How does a small helical protein hold on to a surface that is partly greasy and partly charged? The target here, a bacterial HIRAN domain-containing protein, presents a helix bearing aromatic and small hydrophobic side chains, next to a strand where acid and base sit side by side. A binder has to cover the nonpolar surface without stranding polar groups away from water. Every structure and outcome below is computed, so effects on binding are predictions, however believable they look.

The target sequence is: MGGQRLRGRGSVVTLASPFEVPVVGVTFRGSSYPQNIFKVASHIATALRPVKANLVREPDNPADSKAIKVSVAEDHIGYLPKEIASQLSDEIDAGATWFAVVDRVIVSPENPEQPGMRLRVFRRDFE

The starting binder, a 64-residue minibinder, is: MAEEESEEEEMFRTFRNPFESLEFMLNLAKKNPEFKEEFRIVLKKTLENMMEYLKEKLEEAEEQ

Backbone model:
Amino acid sequence: MGGQRLRGRGSVVTLASPFEVPVVGVTFRGSSYPQNIFKVASHIATALRPVKANLVREPDNPADSKAIKVSVAEDHIGYLPKEIASQLSDEIDAGATWFAVVDRVIVSPENPEQPGMRLRVFRRDFE
Amino acid sequence: MAEEESEEEEMFRTFRNPFESLEFMLNLAKKNPEFKEEFRIVLKKTLENMMEYLKEKLEEAEEQ
Repeated sequence: MGGQRLRGRGSVVTLASPFEVPVVGVTFRGSSYPQNIFKVASHIATALRPVKANLVREPDNPADSKAIKVSVAEDHIGYLPKEIASQLSDEIDAGATWFAVVDRVIVSPENPEQPGMRLRVFRRDFE
Repeated sequence: MAEEESEEEEMFRTFRNPFESLEFMLNLAKKNPEFKEEFRIVLKKTLENMMEYLKEKLEEAEEQ
């Protein structure tokens, strides 16, 4: 299997770096809406630089062993979209390093307790 | 012309920078008084971080 890092099986949805992606399944995991959103807003306010979003593999997830959880400062926010997570999981398992920052948070009046979040995702080249 | 139609679009708030985030936090603290002290702490820290950065840049400019 060649050394090309970008030979993804779904090359049509190719994971060029950087790219923007929504966080899906954004729900309040045992916390009230104001607390989680307030924490994210405080990180954006104080950082003076992009806020890191952690991409955490869940190989033991019974619904999808390639799922990738999204966390900000240890708070679970949601997941990457299934197709993107599948491709990233394969690359990460093969040794690639991907990381993300929060691009923006979206709060709608219809669902103020379910904010949207978009990430910018980057590949770090090694070697 | 109803510019106030923009108020409903304004409720689809997005924030990606310190100013937008602080505005959002202020509005949330107004509706949830338990966050007022936390907002004040975050505002102060943001000001301190910005002041430190600007002082660095002023010193660099004066080293010319």

The binder's first helix lies along the target's helix and its D103–I106 strand, while the second reaches from the target's P34 to L48. Each variant is built on the reference, the best design so far, and ranked against it. Mutations always refer to the binder.

The first variant, F12P+R16E, ranks worse. In the starting model, the binder's F12 rests against the target's S108, and its R16 forms a salt bridge with the target's D103. Proline tends to disrupt a helix, and glutamate would put acid against acid. Either could be responsible, but the variant cannot be placed reliably on the target, so its new contacts are unknown.

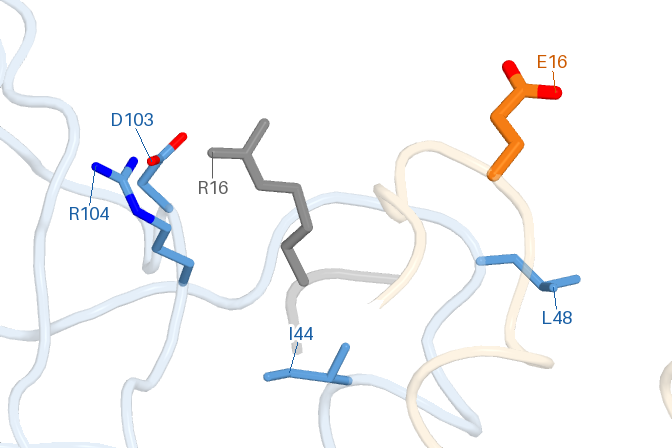
R16E, with the variant laid onto the earlier pose near the target's D103 and R104; the old side chain is gray, the new one orange and target residues blue. Only one of the repeated predictions is pictured each time, with dashes for its possible hydrogen bonds; the description keeps to bonds found in a majority of the models.

T46V also ranks worse. The binder's T46, in the second helix, only grazes the target's A45 and T46. Valine keeps the branched shape but gives up the hydroxyl, which may matter here. Such light contact does not explain why the model no longer finds a dependable pose.

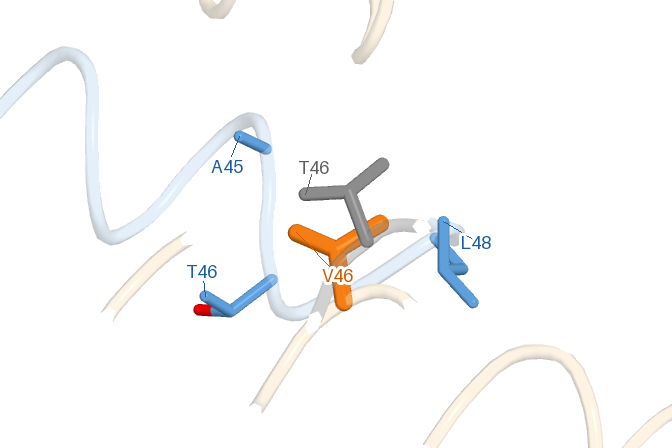
T46V beside the target's A45, T46 and L48.

R16K+F35Y falls below the reference. Both changes are conservative: lysine keeps the positive charge that faced the target's D103, and tyrosine keeps the ring that lay against the target's P34, Q35 and F38. The docking nevertheless becomes uncertain, and neither mutation can be singled out.

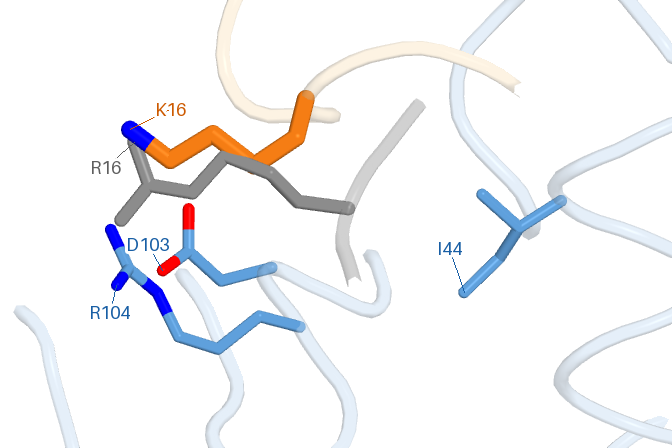
R16K near the target's I44, D103 and R104.

With F35I+K45H+N49R, the ranking is worse. These mutations span the second helix, removing the ring beside the target's F38, shortening the side chain against the target's T46, and replacing an asparagine that hydrogen-bonds to that threonine's backbone. Losing support at both ends could explain why no trustworthy arrangement emerges.

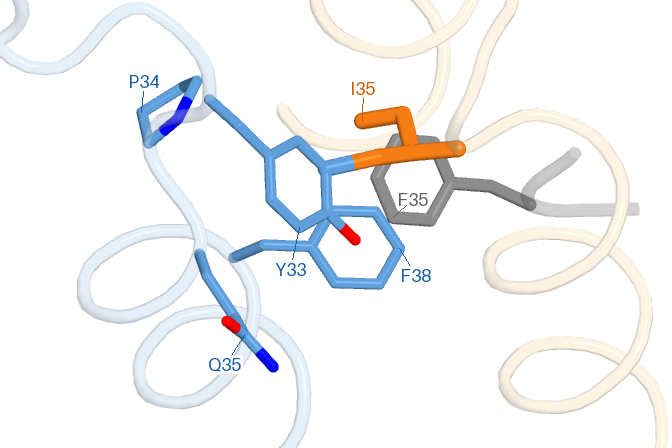
F35I beside the target's P34, Q35 and F38.

L22F+M25V+L28V ranks worse too. The three original residues form a hydrophobic stripe on the first helix, covering the target's P34, F38, A41, S42 and A45. Valine has less reach than methionine or leucine and is less comfortable in a helix, while phenylalanine may crowd the target's A45. These are inferences, since the variant's position is unresolved.

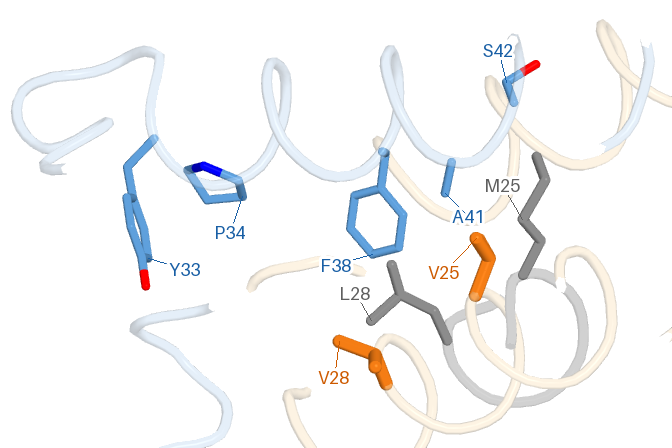
M25V and L28V facing the target's P34, F38, A41 and S42.

N32S+E38Y gives a worse ranking. The binder's N32, in the loop between its helices, brushes the target's P34, and its E38 leans on the target's F38. Tyrosine might seem a natural partner for that ring, but the model offers no credible complex in which to check the fit.

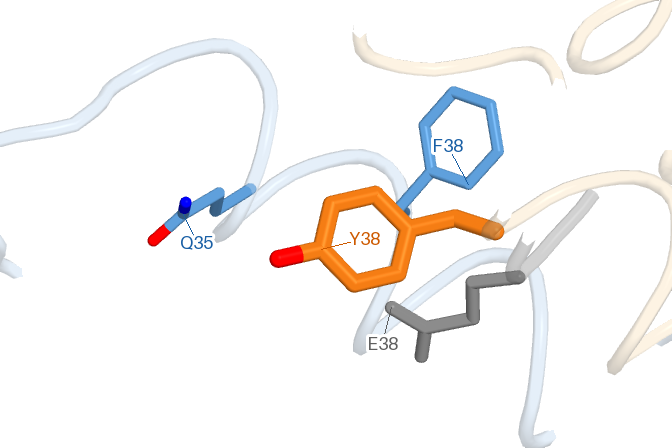
E38Y near the target's Q35 and F38.

F12W+V42M comes out worse. Both mutations enlarge a side chain that already meets a target serine, S108 for the binder's F12 and S42 for its V42. There may be too little room for the extra bulk, though the pose is too uncertain to show a clash.

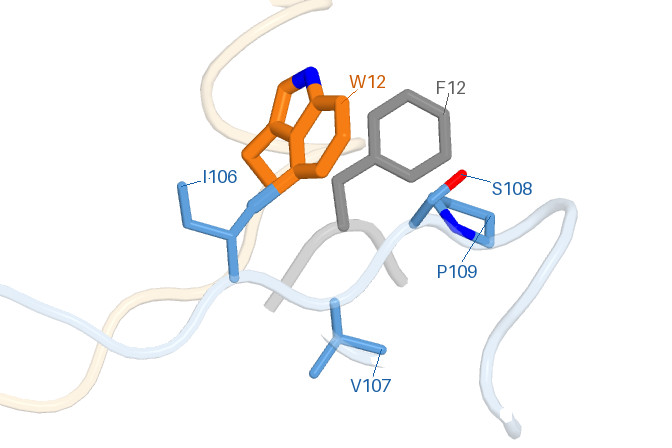
F12W beside the target's I106, V107, S108 and P109.

L22I+F35D ranks worse than the reference. Isoleucine moves a branch closer to the backbone opposite the target's A45, and aspartate puts a charge where a ring covered the target's P34 and F38. Burying a carboxylate against nonpolar groups is usually costly, but the two effects cannot be separated. Again no firm pose results, and the starting design remains the reference.

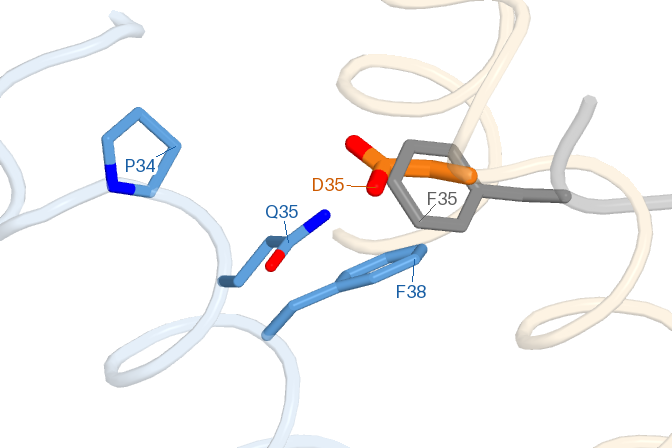
F35D facing the target's P34, Q35 and F38.

P18A ranks far better and becomes the reference. Residue 18 sits within the binder's first helix and touches the target's A45 as either proline or alanine. Proline lacks the amide hydrogen needed for a helical hydrogen bond, so alanine plausibly lets the helix form more regularly while keeping a small side chain at the contact.

The pose shifts as well. The binder's R13 trades a backbone hydrogen bond with the target's V107 for a salt bridge with D103, although it also approaches the target's positively charged R120. The binder's T14 moves from the target's I106 to L48, and its F15 leaves the target's A41. The gain seems to come from how the whole helix sits.

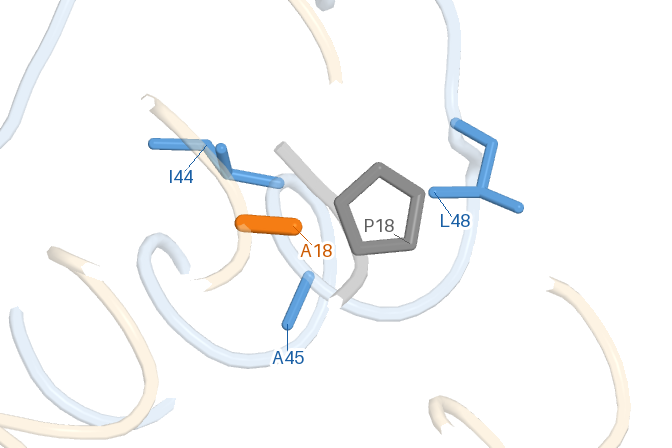
P18A beside the target's I44, A45 and L48.

E23Q+F35Y ranks better, and both mutations are carried forward. The binder's E23 lay against the target's V107, whereas Q23 has no consistent partner in this model. Y35 keeps the ring's contacts with the target's Q35 and F38, and the binder's V42 now reaches the target's T46. Removing a charge beside a valine could help, as could adding a hydroxyl near a glutamine. F35Y was also part of a lower-ranked pair before the pose shifted, so its value may depend on its surroundings.

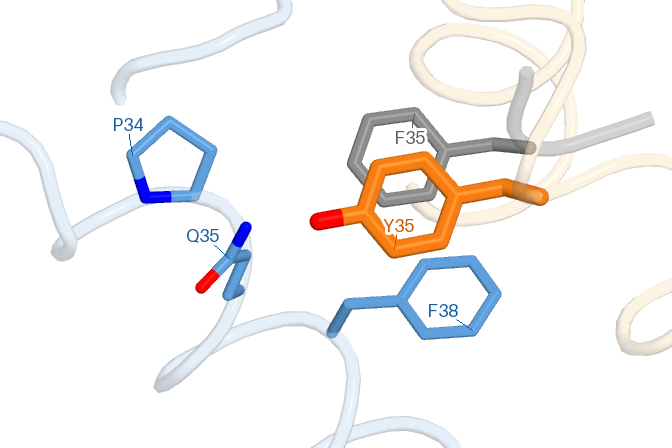
F35Y beside the target's P34, Q35 and F38.

N17Y+F24Y+Y53F ranks about the same, leaving the reference in place. Y17 exchanges a hydrogen bond to the backbone of the target's D103 for contact with D103 and R104. Y24 stays in the target's hydrophobic patch of I37, F38, V105 and P115, gaining V107 but losing A41. F53 gives up a faint contact with the target's L48. Elsewhere, the binder's K31 forms a salt bridge with the target's E113, and its T46 hydrogen-bonds to the backbone of the target's A45. The gains and losses may simply cancel.

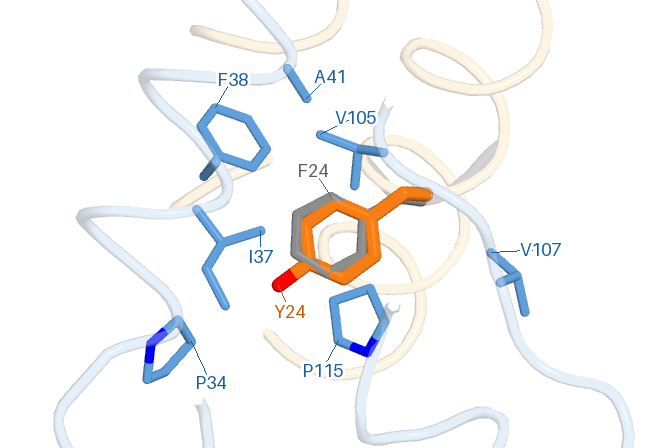
F24Y among the target's I37, F38, A41, V105, V107 and P115.

R16E, now on its own, ranks worse. In this reference the binder's R16 sits close to the target's R104, so reversing its charge looks attractive. Yet E16 finds no lasting partner, while the binder's L28 loses the target's P34 and its V42 loses the target's T46. Removing an apparent repulsion has not created a salt bridge, and the change may disturb how the binder sits.

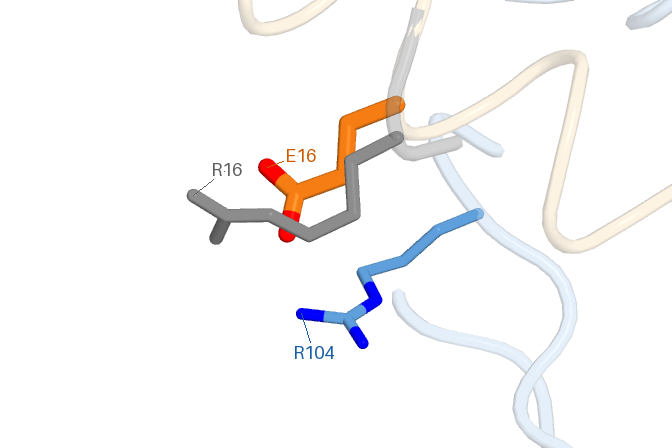
R16E near the target's R104.

The ranking is worse for Q23L+F24Y+Y35L. Like the glutamine it replaces, L23 makes no regular contact with the target. Y24 touches the target's I37, A41 and P115 but loses F38 and V105, and L35 keeps F38 while losing Q35. The binder's S21 gains the target's I44, but its V42 slips off the target's T46. Thinner coverage around the target's F38 is a plausible cause, though no single mutation can take the blame.

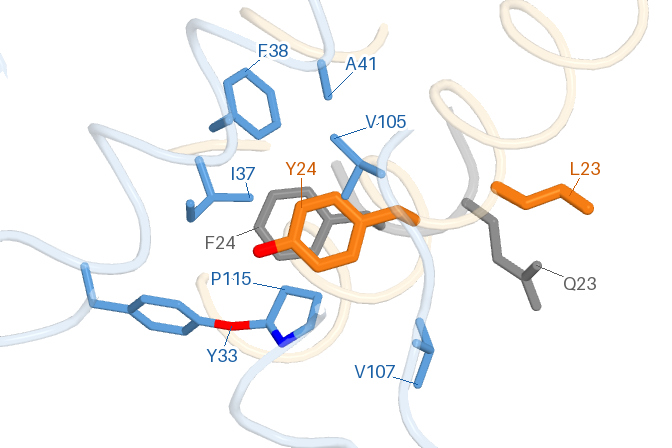
F24Y and Q23L, with the target's I37, F38, A41, V105, V107 and P115.

A2Y+F24Y+N27E ranks better and is the new reference. This time Y24 keeps all of the phenylalanine's contacts, adds the target's V107 and hydrogen-bonds to the backbone of the target's F38. E27 lies against V107, which asparagine only skimmed, and Y2, near the binder's N-terminus, lightly touches the target's P18. The binder's K31 gains the target's P112, while its L28 loses P34.

A ring that fills a hydrophobic patch and also satisfies its hydroxyl is an appealing explanation. However, F24Y has now appeared in level, worse and better variants, never alone, so the credit belongs to the combination.

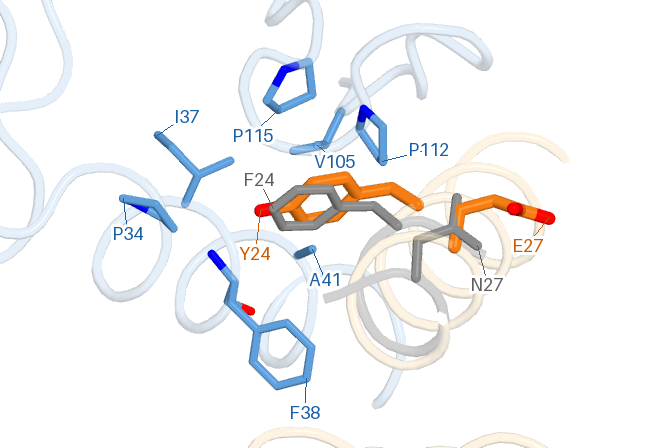
F24Y and N27E, with the target's I37, F38, A41, V105, P112 and P115.

N17Y alone leaves the ranking essentially unchanged and is not kept. Again the binder gives up a hydrogen bond to the backbone of the target's D103 and lays a ring against D103 and R104. Its F15 also picks up the target's L48, and its A18 the target's A45. The added surface contact appears roughly to offset the lost bond.

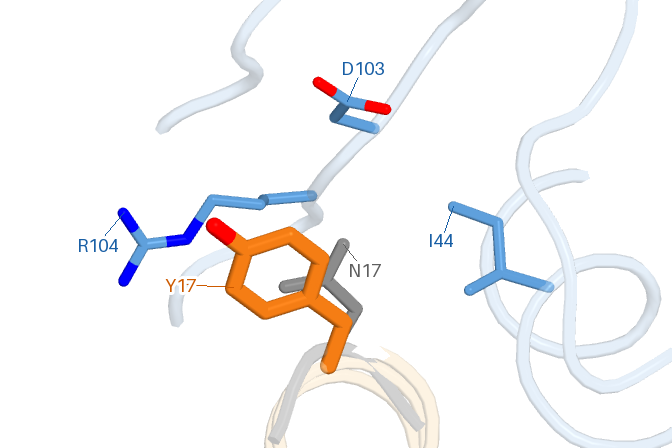
N17Y near the target's I44, D103 and R104.

K45I ranks worse. Both side chains touch the target's T46, but isoleucine is short, branched and uncharged, perhaps a poorer match for a polar neighbour than flexible lysine. Farther away, the binder's Y35 loses a hydrogen bond that it makes in the reference to the backbone of the target's Q35. The binder's R13 gains a salt bridge with the target's D103 and its S21 reaches I44, evidently without making up the difference.

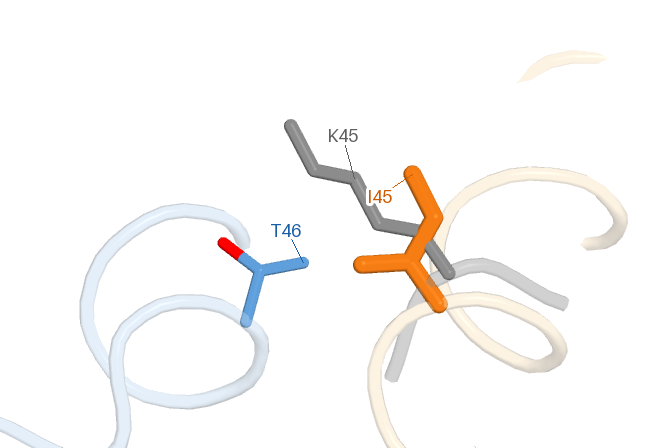
K45I beside the target's T46.

E52K ranks about level with the reference and is not adopted. Residue 52 lies in the binder's second helix, and neither glutamate nor lysine engages the target consistently. With no partner to attract or repel, the charge reversal seems to matter little.

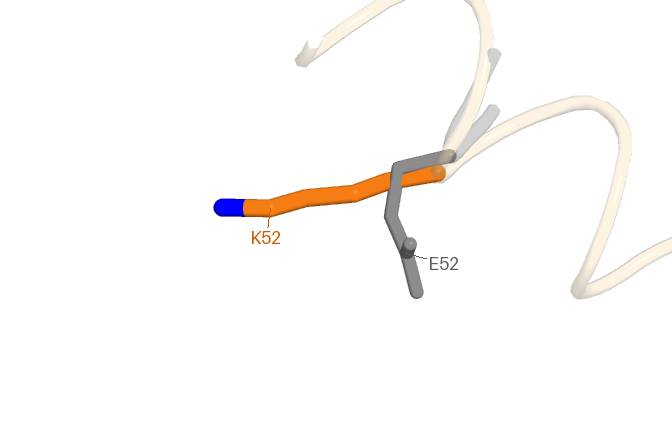
E52K, with no target residue close enough to be drawn.

N17Y+L28M also makes no appreciable difference to the ranking. Y17 repeats its exchange at the target's D103 and R104, with the same added contacts from the binder's F15 and A18. M28 touches the target's F38, P112 and E113 just as leucine did, although the binder's Y35 loses its hydrogen bond to the target's Q35. Since N17Y alone was neutral, methionine looks tolerated but offers no clear advantage.

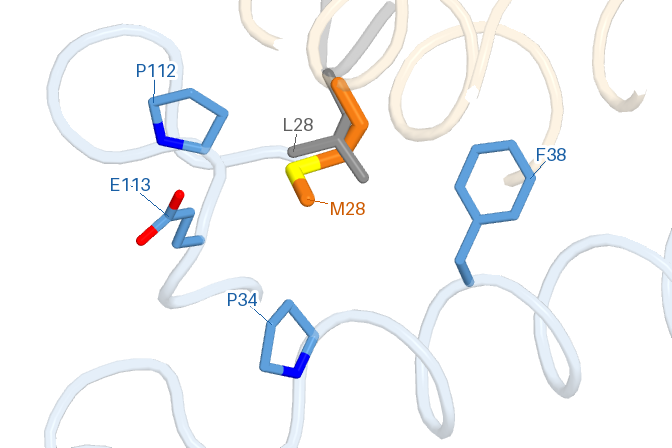
L28M near the target's P34, F38, P112 and E113.

The best design overall therefore carries A2Y+P18A+E23Q+F24Y+N27E+F35Y. It ranks far better than the start, and its interface is predicted with confidence.

Its sequence is: MYEEESEEEEMFRTFRNAFESLQYMLELAKKNPEYKEEFRIVLKKTLENMMEYLKEKLEEAEEQ

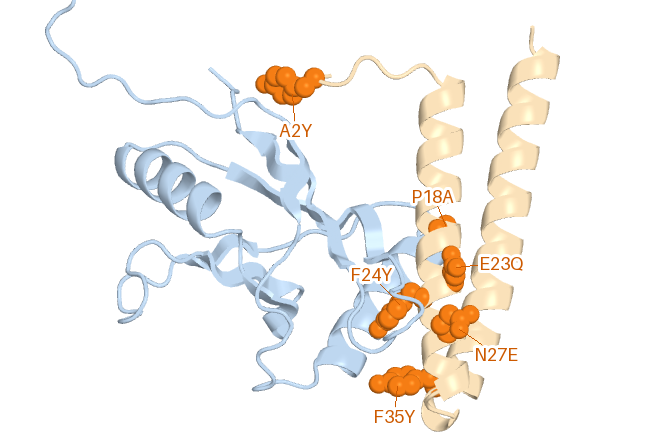
The whole final complex, with the target pale blue, the binder pale orange and the side chains that differ from the start as orange spheres.

The predictions favor, above all, a first helix without a proline at binder position 18, where alanine gives the only large gain traced to a single mutation. From that helix, an aromatic residue at 24 fills the patch formed by the target's I37, F38, A41, V105, V107 and P115, with tyrosine able to add a backbone hydrogen bond. Unbranched methionine at 25, leucine at 22, and leucine or methionine at 28 extend the hydrophobic cover. The second helix supplies another ring at 35, tyrosine in the best design, against the target's Q35 and F38.

Around this core, the best model uses polar side chains. The binder's N17 and E20 meet the target's D103 and R104, its N32 bonds to the target's E113, and its K45, T46 and N49 gather around the target's T46. Positions 17 and 52 tolerate the changes tried. The predictions argue against glutamate at 16, isoleucine at 45 and, at least in the starting design, valine at 46. More tentatively, because those mutations came in groups, they discourage shrinking the side chains at 25 and 28 or giving up the ring at 35.